# Editing a minibinder against a Methanosarcina TPR protein

The target is a TPR domain protein from Methanosarcina sp. Kolksee, a putative component of a TonB system.

Target sequence: MGRYEEAIIAYDKAIETGPKYIHAWNNKGIALYCLGRYEEAIITYKKALEINPKYVPAWNRKGNAFNDLGRYEEALQAYEKALEIDPKYVYAWHNKGIALENLGRHEEASACYKRAEELKNK

Starting binder, 65 residues: SRVEFLEELLKLNKKLMAMAKEEAVKRGKEKGISPITVSYQFGNGDEEFKKQKEDILKDIREALQ

The predicted pose of the binder on its target:
Amino acid sequence: MGRYEEAIIAYDKAIETGPKYIHAWNNKGIALYCLGRYEEAIITYKKALEINPKYVPAWNRKGNAFNDLGRYEEALQAYEKALEIDPKYVYAWHNKGIALENLGRHEEASACYKRAEELKNK
Amino acid sequence: SRVEFLEELLKLNKKLMAMAKEEAVKRGKEKGISPITVSYQFGNGDEEFKKQKEDILKDIREALQ
């Protein structure tokens, strides 16, 4: 059993103890994502977002999972939600650019990359 | 107890952060992804885990009062 599978088991035990503790749900999603279990990661991030719909890191990470699945429009929607809540979340700007580029929307992608670079330099 | 739960969560999160950083480096090298792109796809973990640590420590303090 690998280290990520052990982490998932441990987060599941944490969730049994504290089923509304968002960091356990979000971080289980991270472990699933690292294993390439993207659909399960998305479900788990959704649970985190049910607890706090304004938890920007989970919106961004859900977008990453969609993007790795090639579901670029859904990735874009998730990144846009993250940026709606926190327009200075530099990771979501860059990652939105990647999704746009995969959709063939290159000028929009360039604008997102520029925004991310501007925020990172401040 | 709630304090014990939160303390175990801190340990688990620290281990996960270290593993996720290793995974990001590995994927960047294996797939030829630039370090900049890898840092945006995987690298926000430092800020995220720092904030999670702050939240958990706050919750520990509240549980101890």

All structures and binding outcomes here are computed, not measured in experiments.

The binder meets the target with two helices. On helix 1, Leu9, Leu12 and Leu16 lie against target Tyr11, while Met19 and Glu22 reach target Arg3. On helix 2, Tyr40 rests on target Val90, Tyr91 and His94, Glu48 forms a salt bridge with target Arg61, and Asp59 hydrogen-bonds to target Tyr21.

Each trial edits the current lead, initially this design, and is compared with it.

## 1. Asp59Met

Is the Asp59Met variant a stronger binder than the starting design?

Prediction: Yes, stronger. Near the end of helix 2, methionine gives up aspartate's hydrogen bond to target Tyr21 but still lies against the ring. A flexible, nonpolar side chain may suit that aromatic surface, though helix 1 also shifts, with binder Met17 gaining contact with target Ile30. This variant becomes the current lead.

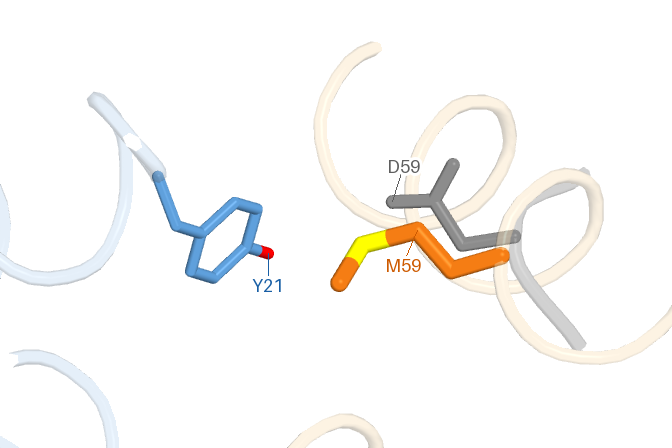
Asp59Met beside target Tyr21, with the old binder laid onto the new pose, the old side chain gray, the new one orange and target residues blue. Each close-up shows one of several predicted models, with close polar atoms joined by dashes; only those that persist from model to model count as bonds in the text.

## 2. Met19Phe + Arg27Met

Which tag fits Met19Phe + Arg27Met: better, worse or tie?

Prediction: Worse. On helix 1, Phe19 keeps methionine's contacts with target Arg3 and Tyr4. Met27, however, loses arginine's hydrogen bonds to target Tyr38 and the backbone of target Cys34. That loss is the more visible explanation, although either edit could contribute. Neither is kept.

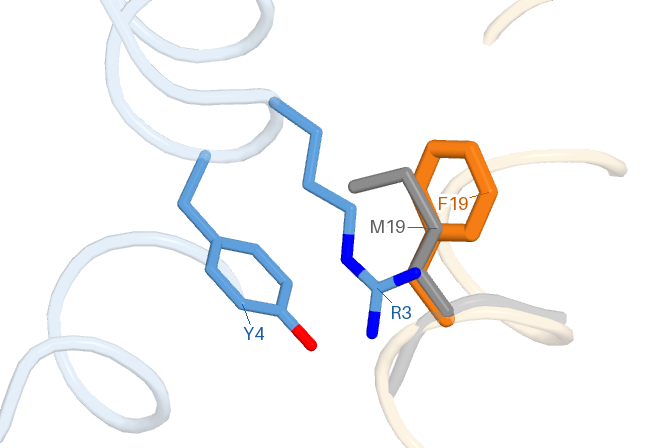
Met19Phe with target Arg3 and Tyr4.

## 3. Phe5Leu + Thr37Ser

Does Phe5Leu + Thr37Ser compromise binding?

Prediction: No, binding is about the same. Early in helix 1, the smaller Leu5 loses phenylalanine's contact with target Ala14. On helix 2, Ser37 hydrogen-bonds to target His94, which threonine only grazed. The effects may cancel, or both may be small. The current lead stays.

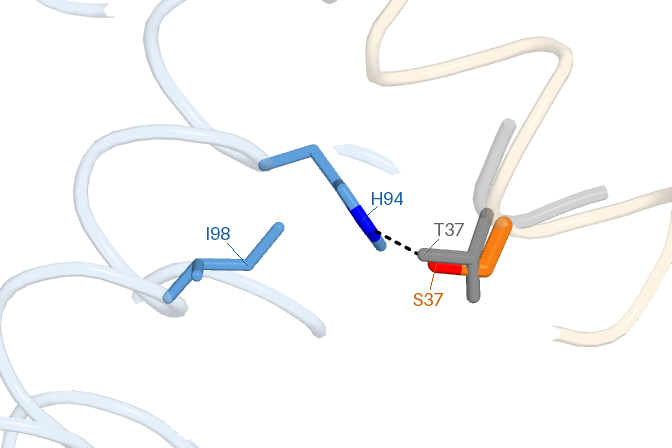
Thr37Ser with target His94 and Ile98.

## 4. Arg27Gln + Lys51Glu + Met59Asp

Following Arg27Gln + Lys51Glu + Met59Asp, how does the binder compare with the current lead?

Prediction: It binds worse. Gln27 is polar but shorter than arginine, and loses hold of target Cys34 and Tyr38. Position 51 on helix 2 hardly meets the target with either charge. Asp59 regains its hydrogen bond to target Tyr21 but undoes the gain from trial 1, so position 27 cannot take all the blame. The edits are dropped.

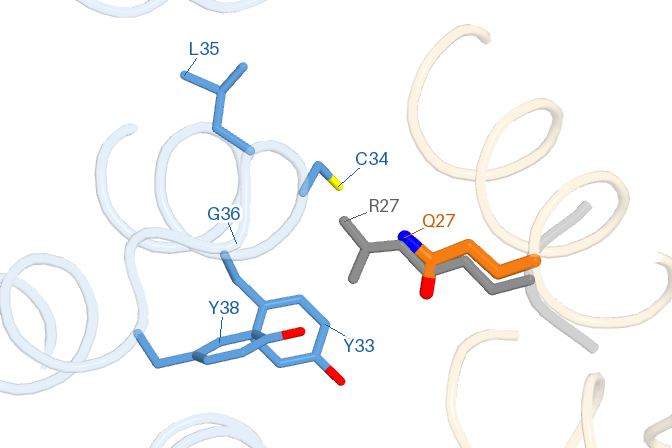
Arg27Gln with target Tyr33, Cys34 and Tyr38.

## 5. Arg27Ala + Asn44Arg + Ile56Val

Would Arg27Ala + Asn44Arg + Ile56Val make binding worse or better?

Prediction: Much worse. Ala27 has no way to reproduce arginine's side-chain hydrogen bonds. On helix 2, Arg44 lies against target Tyr91 as asparagine did, while the shorter Val56 almost loses touch with target Tyr21. All three replacements of Arg27 so far accompany a decline, which suggests that it helps this lead, though none comes alone. Nothing is kept.

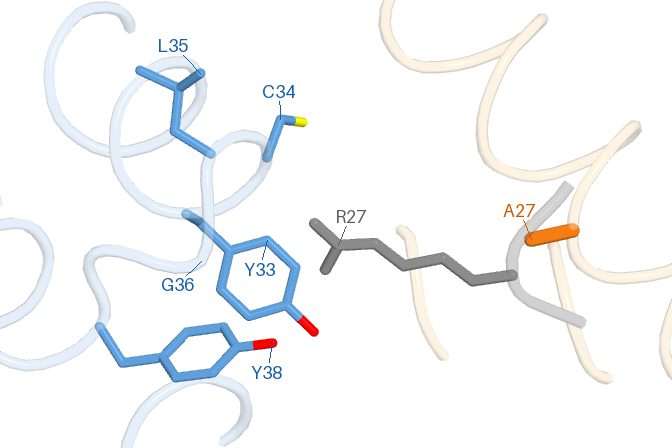
Arg27Ala with target Tyr33, Cys34 and Tyr38.

## 6. Leu16Ala

Does Leu16Ala give a stronger binder than the current lead?

Prediction: No, a far weaker one. In the middle of helix 1, leucine nestles among target Tyr4, Tyr11, Asn27, Ile30 and Ala31. Alanine reaches only Tyr11 and Asn27, probably leaving a largely hydrophobic pocket underfilled. This single edit points to Leu16 as an anchor, and leucine stays.

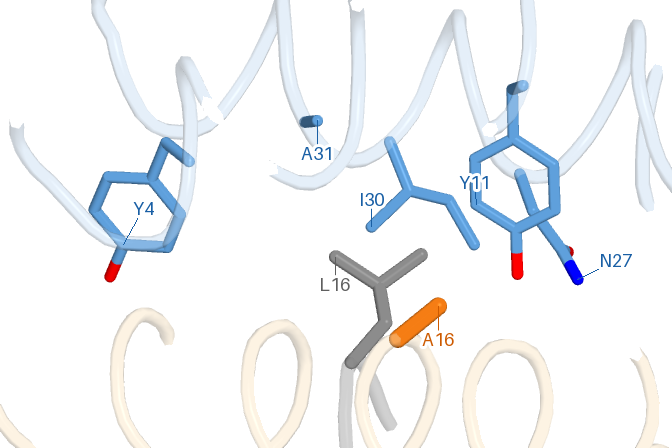
Leu16Ala with target Tyr4, Tyr11, Asn27, Ile30 and Ala31.

## 7. Glu23Arg + Glu47Asp

Is Glu23Arg + Glu47Asp better, worse or a tie?

Prediction: Better. On helix 1, Arg23 keeps glutamate's contact with target Cys34 and donates a hydrogen bond to its backbone. Binder Arg27 leaves that spot and forms a salt bridge with target Asp68. On helix 2, Asp47 rests against target Tyr91 and hydrogen-bonds to it, where glutamate had no lasting contact. Either edit could supply the gain, and both enter the current lead.

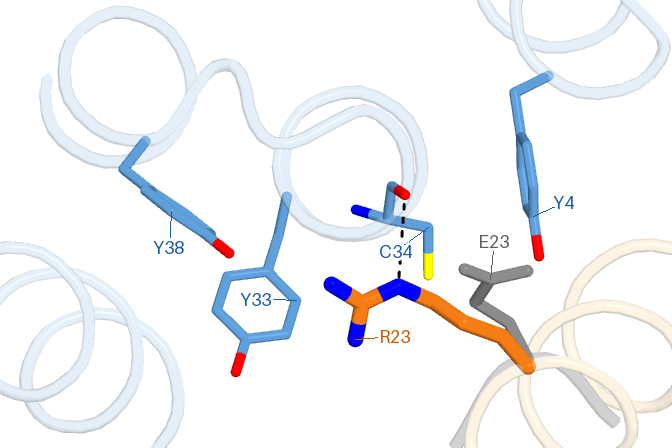
Glu23Arg with target Tyr4, Tyr33, Cys34 and Tyr38.

## 8. Arg23Phe + Gly43Pro + Met59Ile

Is binding compromised by Arg23Phe + Gly43Pro + Met59Ile?

Prediction: No, it is essentially intact. Phe23 exchanges arginine's hydrogen bond for packing against target Tyr33 and Cys34. On helix 2, Pro43 likewise replaces glycine's backbone hydrogen bond to target Tyr91 with packing, while Ile59 slips away from target Tyr21. The new nonpolar contacts may offset the losses. The current lead is unchanged.

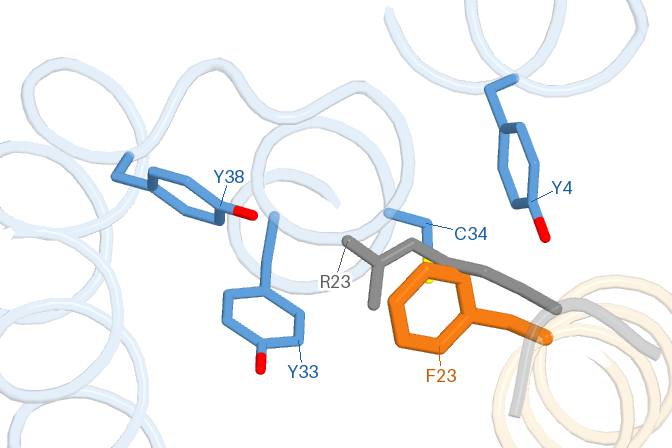
Arg23Phe with target Tyr4, Tyr33, Cys34 and Tyr38.

## 9. Gly45Pro

After Gly45Pro, how does binding compare with that of the current lead?

Prediction: It is much worse. Gly45 on helix 2 only brushes target Arg61, and proline makes no stable contact. Nearby, binder Asn44 loses its hydrogen bond to target Tyr89, and binder Asp47 stops packing against target Tyr91. Proline is rigid and lacks an amide hydrogen, so it may distort this stretch, even though the variant containing Pro43 holds up. Glycine stays.

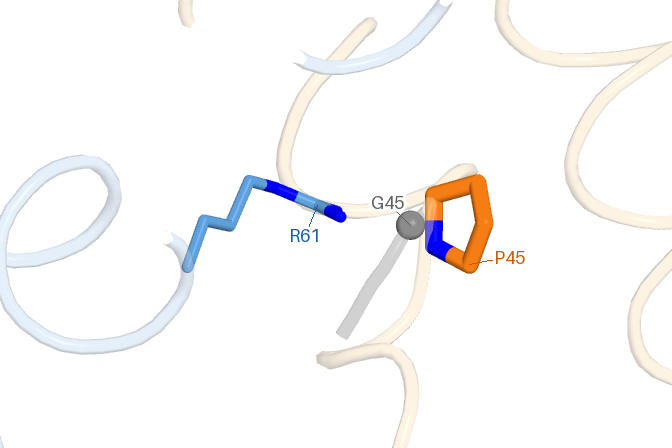
Gly45Pro with target Arg61.

## 10. Ala20Phe + Thr37Val + Ser39Thr

Would Ala20Phe + Thr37Val + Ser39Thr help binding or hurt it?

Prediction: It hurts badly. On helix 1, Phe20 reaches target Ile30, Cys34 and Arg61, where alanine made only glancing contact with the target. Binder Met17 loses target Ile30, so the ring may crowd the interface. Val37 lacks the hydroxyl with which threonine bonds to target His94 in this lead, and position 39 stays marginal. The cause is not isolated, and all three edits are discarded.

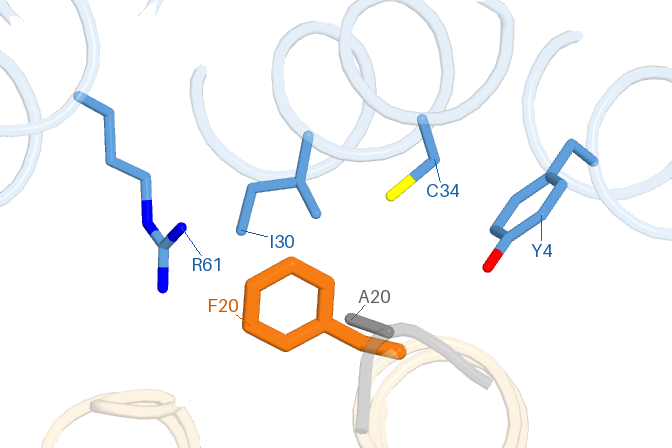
Ala20Phe with target Tyr4, Ile30, Cys34 and Arg61.

## 11. Met17Lys + Phe42Leu + Met59Asp

Is the Met17Lys + Phe42Leu + Met59Asp variant a stronger binder than the current lead?

Prediction: Yes, stronger. Lys17 on helix 1 gives up methionine's contact with target Ile30, and position 42 on helix 2 has no steady partner before or after. Asp59 restores the hydrogen bond to target Tyr21, and binder Phe5 and Leu6 settle against the same ring. Since methionine is favored in trial 1, the preference at 59 may depend on the rest of the design, or the other edits may carry the gain. All three enter the current lead.

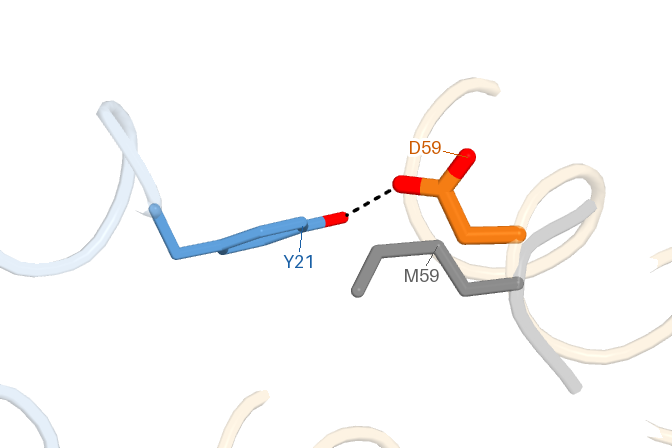
Met59Asp with target Tyr21.

## 12. Leu16Ile + Glu22Leu + Tyr40Ala

How would you tag Leu16Ile + Glu22Leu + Tyr40Ala: better, worse or tie?

Prediction: Worse, by a wide margin. Ile16 keeps leucine's partners, but Leu22 on helix 1 cannot form glutamate's salt bridge with target Arg3. On helix 2, Ala40 abandons the broad patch that tyrosine covers: target Val90, Tyr91, His94, Ala116 and Lys120. These two losses are the likelier causes. None of the edits is kept.

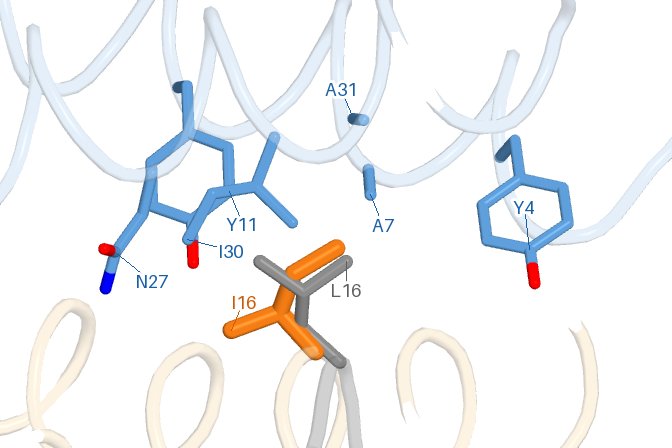
Leu16Ile with target Tyr11, Asn27, Ile30 and Ala31.

## 13. Leu6Tyr + Met19Phe

Does Leu6Tyr + Met19Phe compromise binding?

Prediction: Yes, severely. Both helix 1 positions keep their partners, Tyr6 against target Tyr21 and Phe19 against target Arg3 and Tyr4, so their own contacts do not explain the drop. Elsewhere, binder Leu9 loses target Ala24 and binder Ile56 loses target His23, hinting that the added bulk disturbs the fit. The pair is dropped.

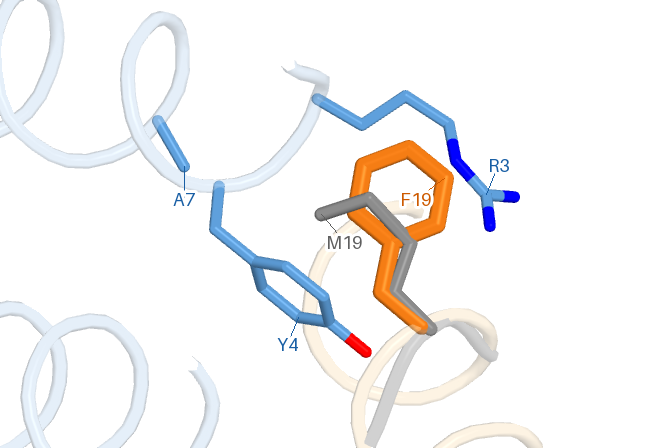
Met19Phe with target Arg3, Tyr4 and Ala7.

## 14. Glu48Asn

Following Glu48Asn, how does the binder compare with the current lead?

Prediction: It binds far worse. From helix 2, glutamate forms a salt bridge with target Arg61, hydrogen-bonds to target Asn26 and lies against target Pro57. The shorter, neutral asparagine merely skims target Pro57 and Tyr89. Charge and reach probably both matter, though this edit cannot separate them. Glu48 stays.

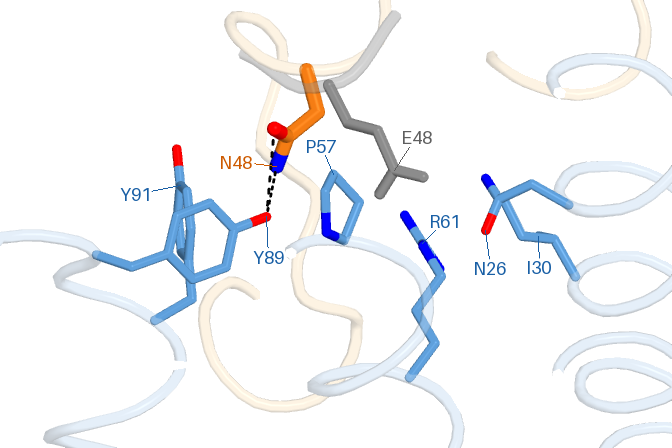
Glu48Asn with target Asn26, Pro57, Arg61 and Tyr89.

## 15. Tyr40Asp

Would Tyr40Asp make the binder worse or better?

Prediction: Much worse. Aspartate keeps none of tyrosine's packing around target Val90, Tyr91 and His94, and forms no salt bridge with target Lys120. Neighboring binder Thr37 also lets go of target His94. A small, charged side chain seems a poor substitute for a broad ring here. Tyr40 stays.

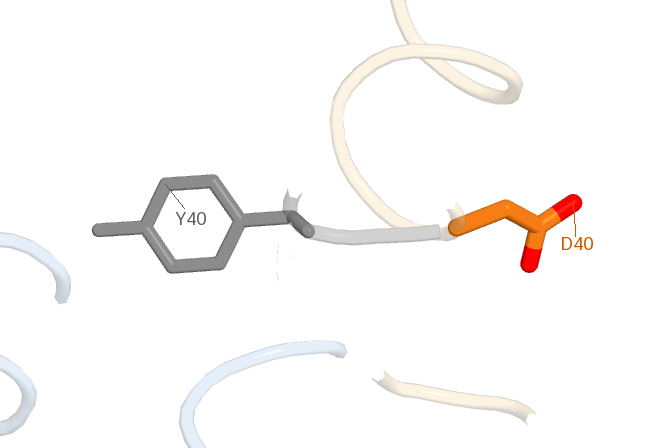
Tyr40Asp, with the old binder laid onto the new pose and no target residue close enough to draw.

## 16. Ser39Asp + Tyr40Arg

Does Ser39Asp + Tyr40Arg give a stronger binder than the current lead?

Prediction: No, a much weaker one. Asp39 loses serine's faint contact with target Lys120. Arg40 retains packing only against target Tyr91 and brings a positive charge close to that lysine. Repulsion may add to the cost, but lost aromatic coverage is common to alanine, aspartate and arginine at this position. Neither edit is kept.

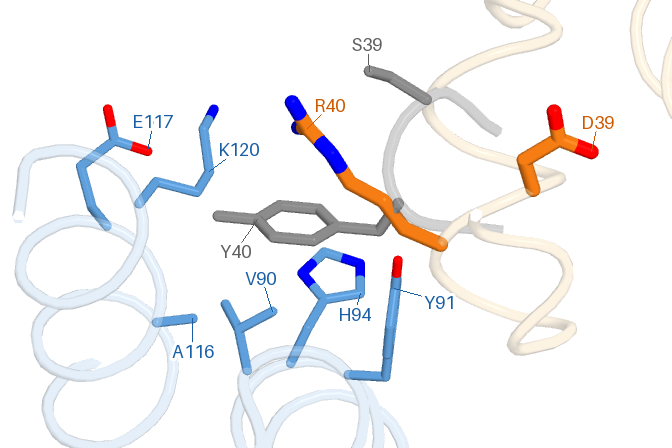
Ser39Asp + Tyr40Arg with target Val90, Tyr91, His94 and Lys120.

## The final design

The best design overall is the lead from trial 11. It differs from the start by Met17Lys + Glu23Arg + Phe42Leu + Glu47Asp, with position 59 back at aspartate. It is predicted to bind far better than the start, and its interface is modelled with confidence.

Final sequence: SRVEFLEELLKLNKKLKAMAKERAVKRGKEKGISPITVSYQLGNGDDEFKKQKEDILKDIREALQ

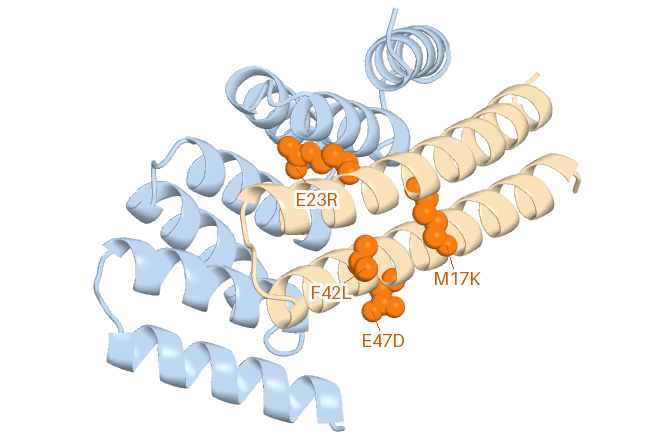
The whole final complex, with the target pale blue, the binder pale orange and side chains that differ from the start as orange spheres.

## What this target wants from a binder

The predictions most clearly favor three binder residues, each supported by a single edit. Leu16 supplies hydrophobic bulk between target Tyr11, Ile30 and Ala31. Tyr40 spreads an aromatic ring over target Val90, Tyr91 and His94. Glu48 extends a negative charge to target Arg61.

With less certainty, they favor arginines at binder positions 23 and 27, facing target Cys34 and Asp68, and acidic side chains at 22 and 47, facing target Arg3 and Tyr91. Around target Tyr21, the final binder places hydrophobic Phe5, Leu6, Leu9 and Ile56, while position 59 appears in improved designs as either methionine or aspartate.

The predictions disfavor shrinking Leu16, putting small or charged residues at 40, shortening and neutralizing Glu48, and placing proline at 45. New aromatic rings at binder positions 6, 19 and 20 also warrant caution: they appear only in combinations predicted to bind worse, even when they keep or add contacts.